Mutating a nanobody against a Weissella phage protein

The target is a phage protein from Weissella, possibly a single domain of it: MKAIKKPIPVDVWQAVAEKQFNGKTFIVIDGADPDEVKKLVAEGYKSIGNQKDLHFEVETLEGTMRGEIDDYLVRGVQGELYVIKKYIFEQTYDVIG

The starting nanobody, numbered sequentially along its chain: QVQLVESGGGVVQPGRSLRLSCAASGSILDRSYSGWYRQAPGKQRELVASIGSDGSRTNYADSVKGRFTISRDNSKNTMYLQMNSLKPEDTAVYYCYALVYDEYDDDYDDVDVYWGQGTQVTVSS

Predicted complex (target, then binder):
Amino acid sequence: MKAIKKPIPVDVWQAVAEKQFNGKTFIVIDGADPDEVKKLVAEGYKSIGNQKDLHFEVETLEGTMRGEIDDYLVRGVQGELYVIKKYIFEQTYDVIG
Amino acid sequence: QVQLVESGGGVVQPGRSLRLSCAASGSILDRSYSGWYRQAPGKQRELVASIGSDGSRTNYADSVKGRFTISRDNSKNTMYLQMNSLKPEDTAVYYCYALVYDEYDDDYDDVDVYWGQGTQVTVSS
């Protein structure tokens, strides 16, 4: 059986490295409204590892998803958070807003 | 308790300049991702400019690129927006913001968000 996914827009943000003045580095959610960032963190986004194995994670009911610097955080059609690799996003999504 | 206070707004003619200031009541800007949003009546608020905590990363909306410059003076705990070549389209309430990531652990699973009260910028002929 073959299927084509319905083209339903989703919210997406790029997770980028941010170096603080104290020398610590975090992965922040680029382009999100500050209030949306607070919400995403409350829903399970975390920056992990500072300068050692720096990455981000998203908590899901099925377990922790790992994302790397410059990967994309997506809010799916049912409100679920998940991660898409940068190169996969660039090949499979059109940015519409 | 941390507060952000904007100043420097006003009424100016097209082509003139304004400099906005955002003063923080606590020492937070050197560890925050911060910047400016604006909101015109009946429109959604939009990003104007942002600056990373060490000042090495800046972003600008396409509509202000080349005309506006964001900067920060951590010794004064103050962020600035220099707005040159102002246009009527720049008329809005300008809000500064700061995102502060918790630095007590290597893992950051909380953030604090601070918004200023807003300062009106009006560009009219």

All structures here were computed, and every statement about binding rests on a prediction of interface quality, not on a measurement.

The first variant was D109W in CDR3, where the aspartate lay against the target's K46. It ranked worse than the starting design, which remained the parent. The tryptophan reached target F26 and formed a backbone hydrogen bond with S47, but the binder's Y108 lost those same contacts. The large ring probably shifted the loop and displaced its neighbor.

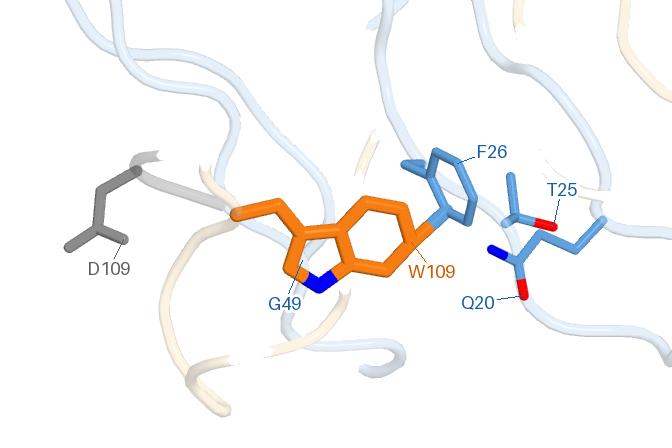
D109W near target Q20, T25, F26 and G49, with the parent overlaid on the new pose and the old side chain in gray, the new in orange and target residues in blue. Each close-up shows one of several predicted models, with close polar atoms joined by dashes; a bond that most other predictions lack is treated as absent in the text.

L99D changed a CDR3 leucine that rested on the target's P34 and V37. This mutation was expected to reduce affinity sharply, and the variant could not be placed reliably on the target. Burying a carboxylate against nonpolar residues would cost it its water and offer no partner in return.

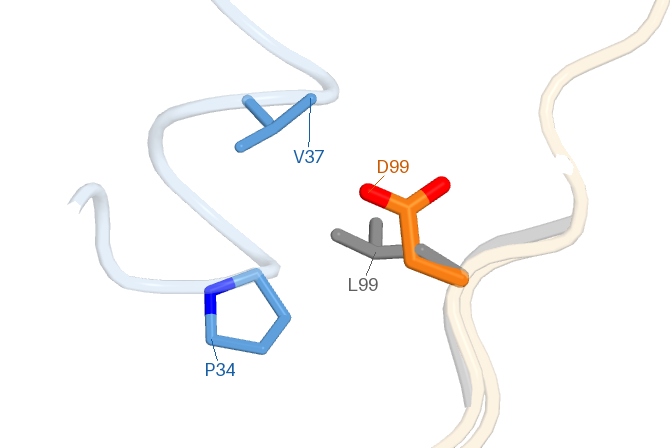
L99D overlaid on the parent's pose, beside target P34 and V37.

D112E lengthened a CDR3 side chain that had no consistent contact with the target. The ranking was essentially unchanged, so the parent was kept. Glutamate found no lasting partner either, as might be expected of a conservative change away from the contact surface.

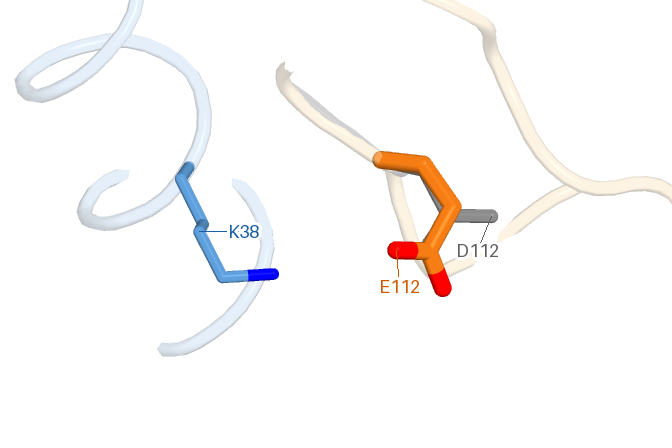
D112E with target K38 nearby.

In CDR2, S53R replaced a serine that touched target Q20 and hydrogen-bonded to E18 and the backbone of K19, Q20 and F21. The variant ranked far worse, with no dependable binding mode. Although arginine might seem a match for E18, it was probably too long for such a close-fitting site.

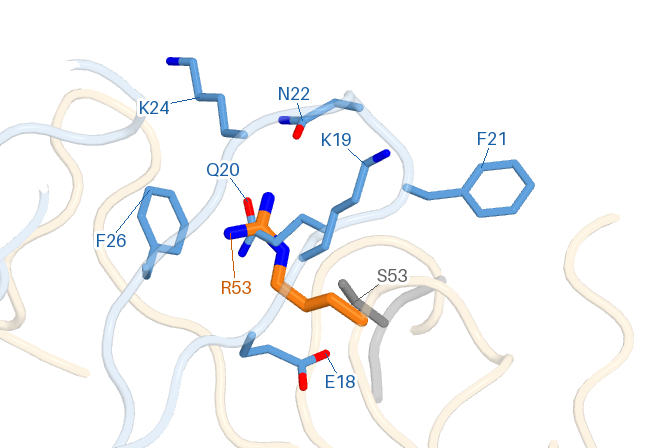
S53R overlaid on the parent's pose, among target E18, K19, Q20, F21 and F26.

Y108D removed a CDR3 ring that lay against target F26 and S47, at a position whose backbone also bonded to S47. It ranked about level with the parent and was not kept. The aspartate lost touch with the target, while the binder's Y33 gained contacts with target V28, D30 and G31, which may have compensated.

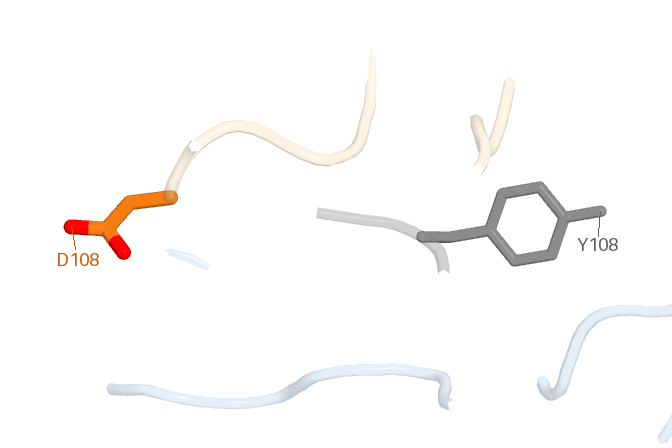
Y108D with the parent overlaid on the new pose and no target residue close enough to be drawn.

S53V returned to the serine bonded to the target's E18 to F21 stretch. This variant ranked better and became the parent. Valine kept the backbone hydrogen bond to E18 and nestled against E18 and Q20, while the binder's D106 gained a salt bridge to target K24. Given the arginine result, compactness seemed to matter more here than a hydroxyl.

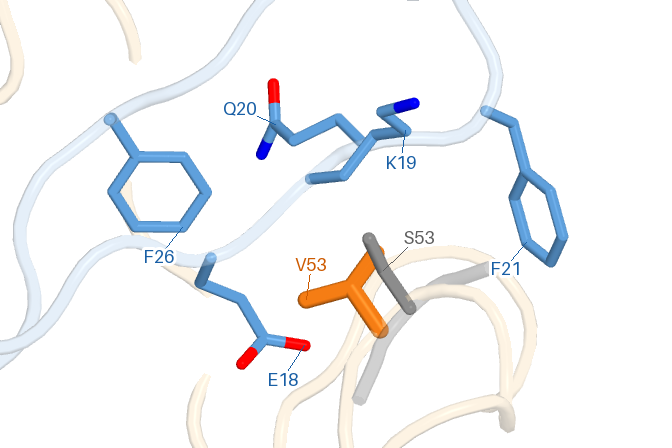
S53V among target E18, K19, Q20, F21 and F26.

D107V altered a CDR3 aspartate that touched target K46 and I48 and hydrogen-bonded to the backbone of G49. The mutation was expected to enhance affinity and was carried forward with S53V. Valine retained only the I48 contact, and the neighboring D106 settled against target G49. A nonpolar side chain was plausibly a better companion for isoleucine, enough to outweigh the lost hydrogen bond.

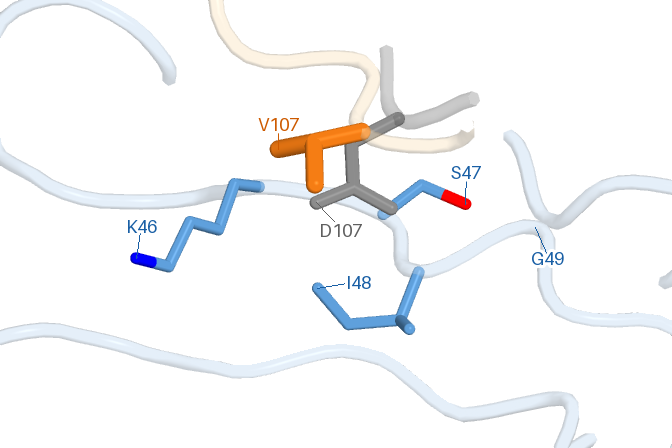
D107V beside target K46, S47, I48 and G49.

R57Y exchanged a CDR2 arginine that formed salt bridges with the target's E18 and D30. The variant ranked worse. Tyrosine made no persistent contact, and the binder's V53 lost its hold on target E18 and F26. The positive charge had probably helped anchor CDR2 to this acidic patch.

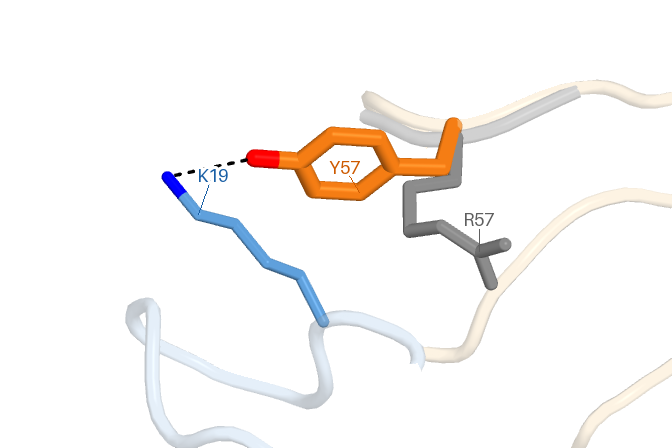
R57Y near target K19, with the parent overlaid on the new pose.

Next came Y108L. In this parent, the tyrosine hydrogen-bonded to target Q20 in addition to its F26 and S47 contacts. The ranking hardly moved, and tyrosine stayed. Leucine touched Q20 and F26 and preserved the backbone bond to S47, suggesting that an aliphatic group could stand in for the ring.

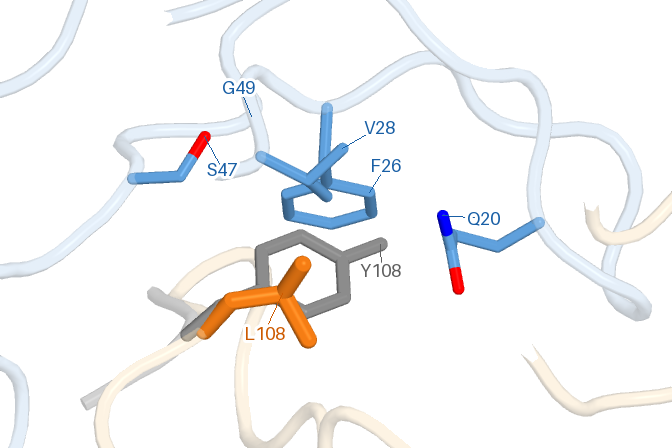
Y108L among target Q20, F26, V28, S47 and G49.

D110L changed a CDR3 aspartate that only grazed target K38 and V41. Predicted affinity fell steeply, and no trustworthy complex emerged. Such light contacts did not explain the loss, though the aspartate may have supported the loop's shape or complemented the charge of K38, with which it had paired in the starting design.

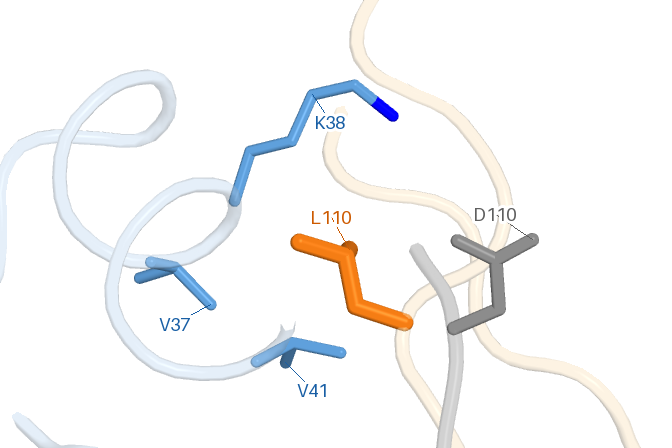
D110L overlaid on the parent's pose, near target V37, K38 and V41.

Y97L, at the base of CDR3, replaced a tyrosine that leaned on target P34. It ranked worse than the parent. Leucine still reached P34, but the framework residues Y37 and W115 lost packing against target D33 and D35, respectively. The flat ring may have both covered the proline and braced its own neighbors.

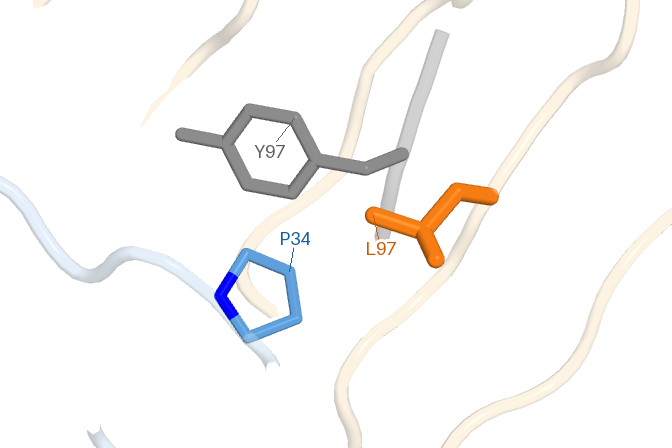
Y97L beside target P34.

Y101M replaced a CDR3 tyrosine that sat against target F26, V28 and V37 and hydrogen-bonded to the backbone of I29. A large drop in affinity was predicted. Methionine held none of these contacts, and several in CDR2 disappeared too. Hydrophobicity alone was apparently insufficient where a rigid ring had filled the site and positioned a hydroxyl.

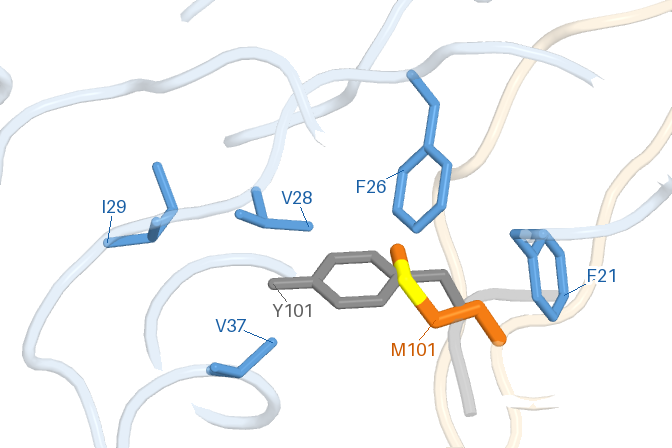
Y101M among target F21, F26, V28, I29 and V37.

D106L removed the CDR3 salt bridge to target K24, at a residue that also touched G49 and bonded to it backbone to backbone. The variant ranked far worse, and its placement on the target was uncertain. Leucine could not pair with lysine and may also have disfavored the local turn of the loop.

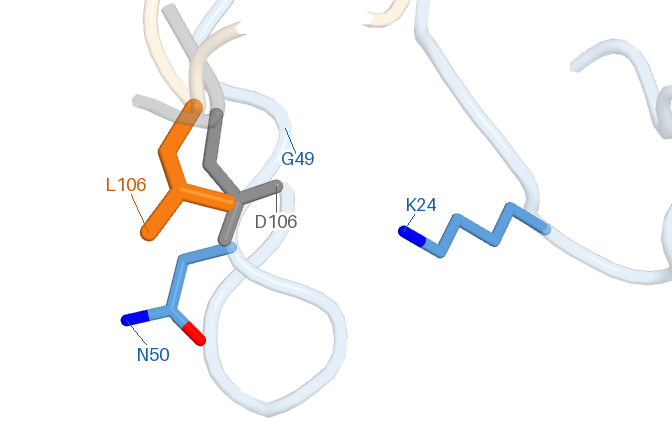
D106L near target K24, G49 and N50.

D110V put a smaller, branched side chain in place of the aspartate at the fringe of target K38 and V41. It ranked far below the parent. Valine did contact K38, but the binder's Y101 lost its links to target I29 and V37, and D106 lost its salt bridge. Together with D110L, this suggested that the aspartate helped organize CDR3.

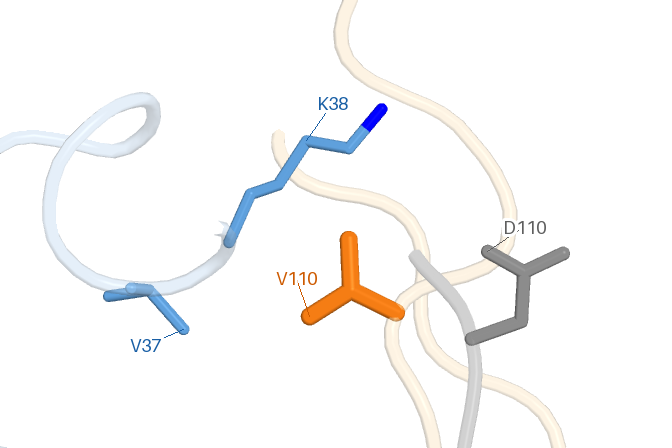
D110V near target V37 and K38, with the parent overlaid on the new pose.

Y108D was then tried on the parent carrying S53V/D107V, where the tyrosine engaged target Q20, F26 and S47. This time the mutation was expected to reduce affinity greatly. Only the backbone bond to S47 survived at this position, and Y101 again lost target I29 and V37. This parent seemingly depended on nonpolar bulk at 108, which leucine had supplied, whereas the starting design could adjust to its absence. A neutral result need not transfer between backgrounds.

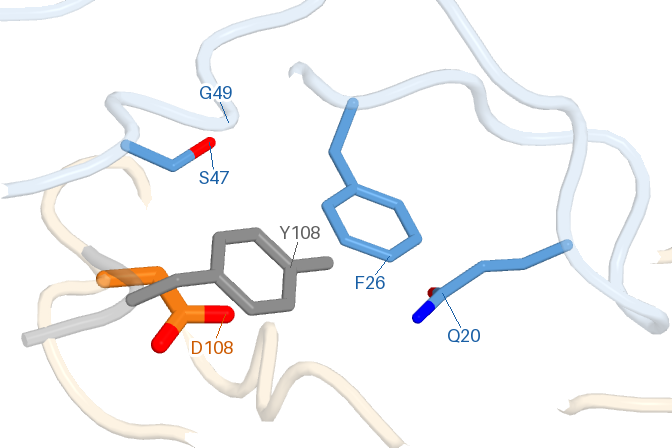
Y108D among target Q20, F26, S47 and G49.

V111E changed a CDR3 valine that lay against target V37 and K38, with a backbone hydrogen bond to the latter. The ranking plunged, and no reliable arrangement was found. The valine had probably been covering V37 and the hydrocarbon stem of K38, a poor setting for a carboxylate despite the nearby positive charge.

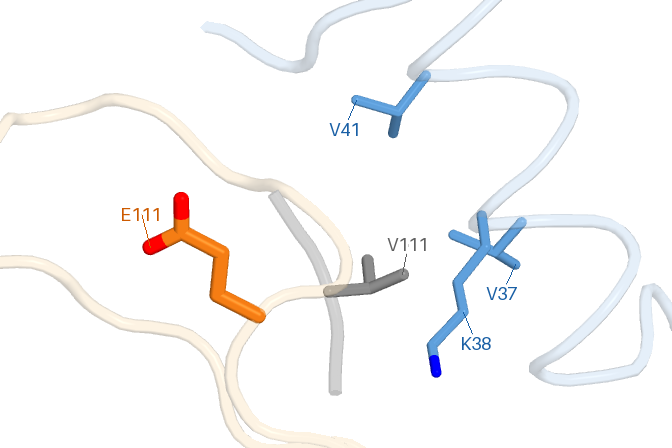
V111E overlaid on the parent's pose, near target V37, K38 and V41.

D54S changed a CDR2 aspartate that touched target K19, Q20 and F21 and shared a backbone bond with K19, while sitting close to the acidic E18. The variant ranked better and was adopted. Serine kept both the bond and the packing with K19, so relief of charge repulsion was the likely benefit.

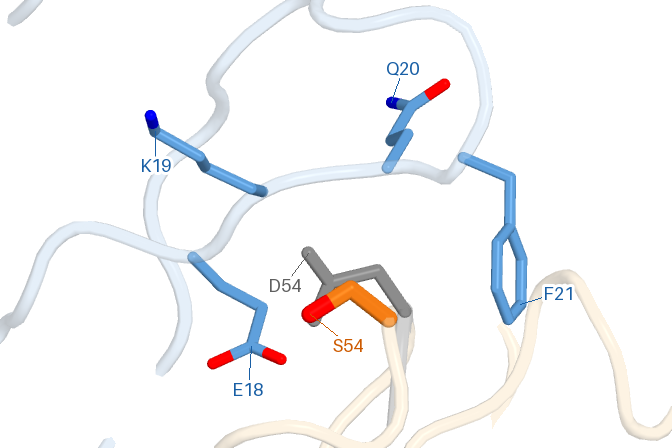
D54S beside target E18, K19, Q20 and F21.

The best design overall, S53V/D54S/D107V, ranked far better than the start and had a confidently predicted interface: QVQLVESGGGVVQPGRSLRLSCAASGSILDRSYSGWYRQAPGKQRELVASIGVSGSRTNYADSVKGRFTISRDNSKNTMYLQMNSLKPEDTAVYYCYALVYDEYDDVYDDVDVYWGQGTQVTVSS

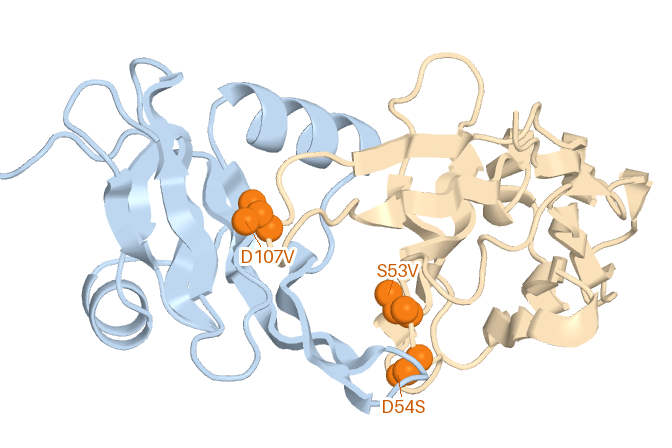
The final complex, with the target in pale blue, the binder in pale orange and the side chains changed from the start as orange spheres.

Against this target, the predictions favor a nonpolar core supplied by CDR3. Binder Y101 covers target F26, V28 and V37 and bonds to the backbone of I29, while Y97, L99 and V111 cover the helix bearing P34, V37 and K38. Tyrosine is preferred at 97 and 101, valine suits 107 beside target I48, and either tyrosine or leucine serves at 108 against F26. The framework residues Y37, R45 and W115 meet target D33 to D35, though they were never varied.

In CDR2, the predictions favor compact, uncharged residues at 53 and 54 along target E18 to Q20, and arginine at 57 near target E18 and D30. They also favor keeping aspartate at 106, near target K24 and G49, and at 110, despite its sparse contacts. They disfavor acids at 99, 111 and, in the improved background, 108, as well as bulky replacements such as arginine at 53 or tryptophan at 109.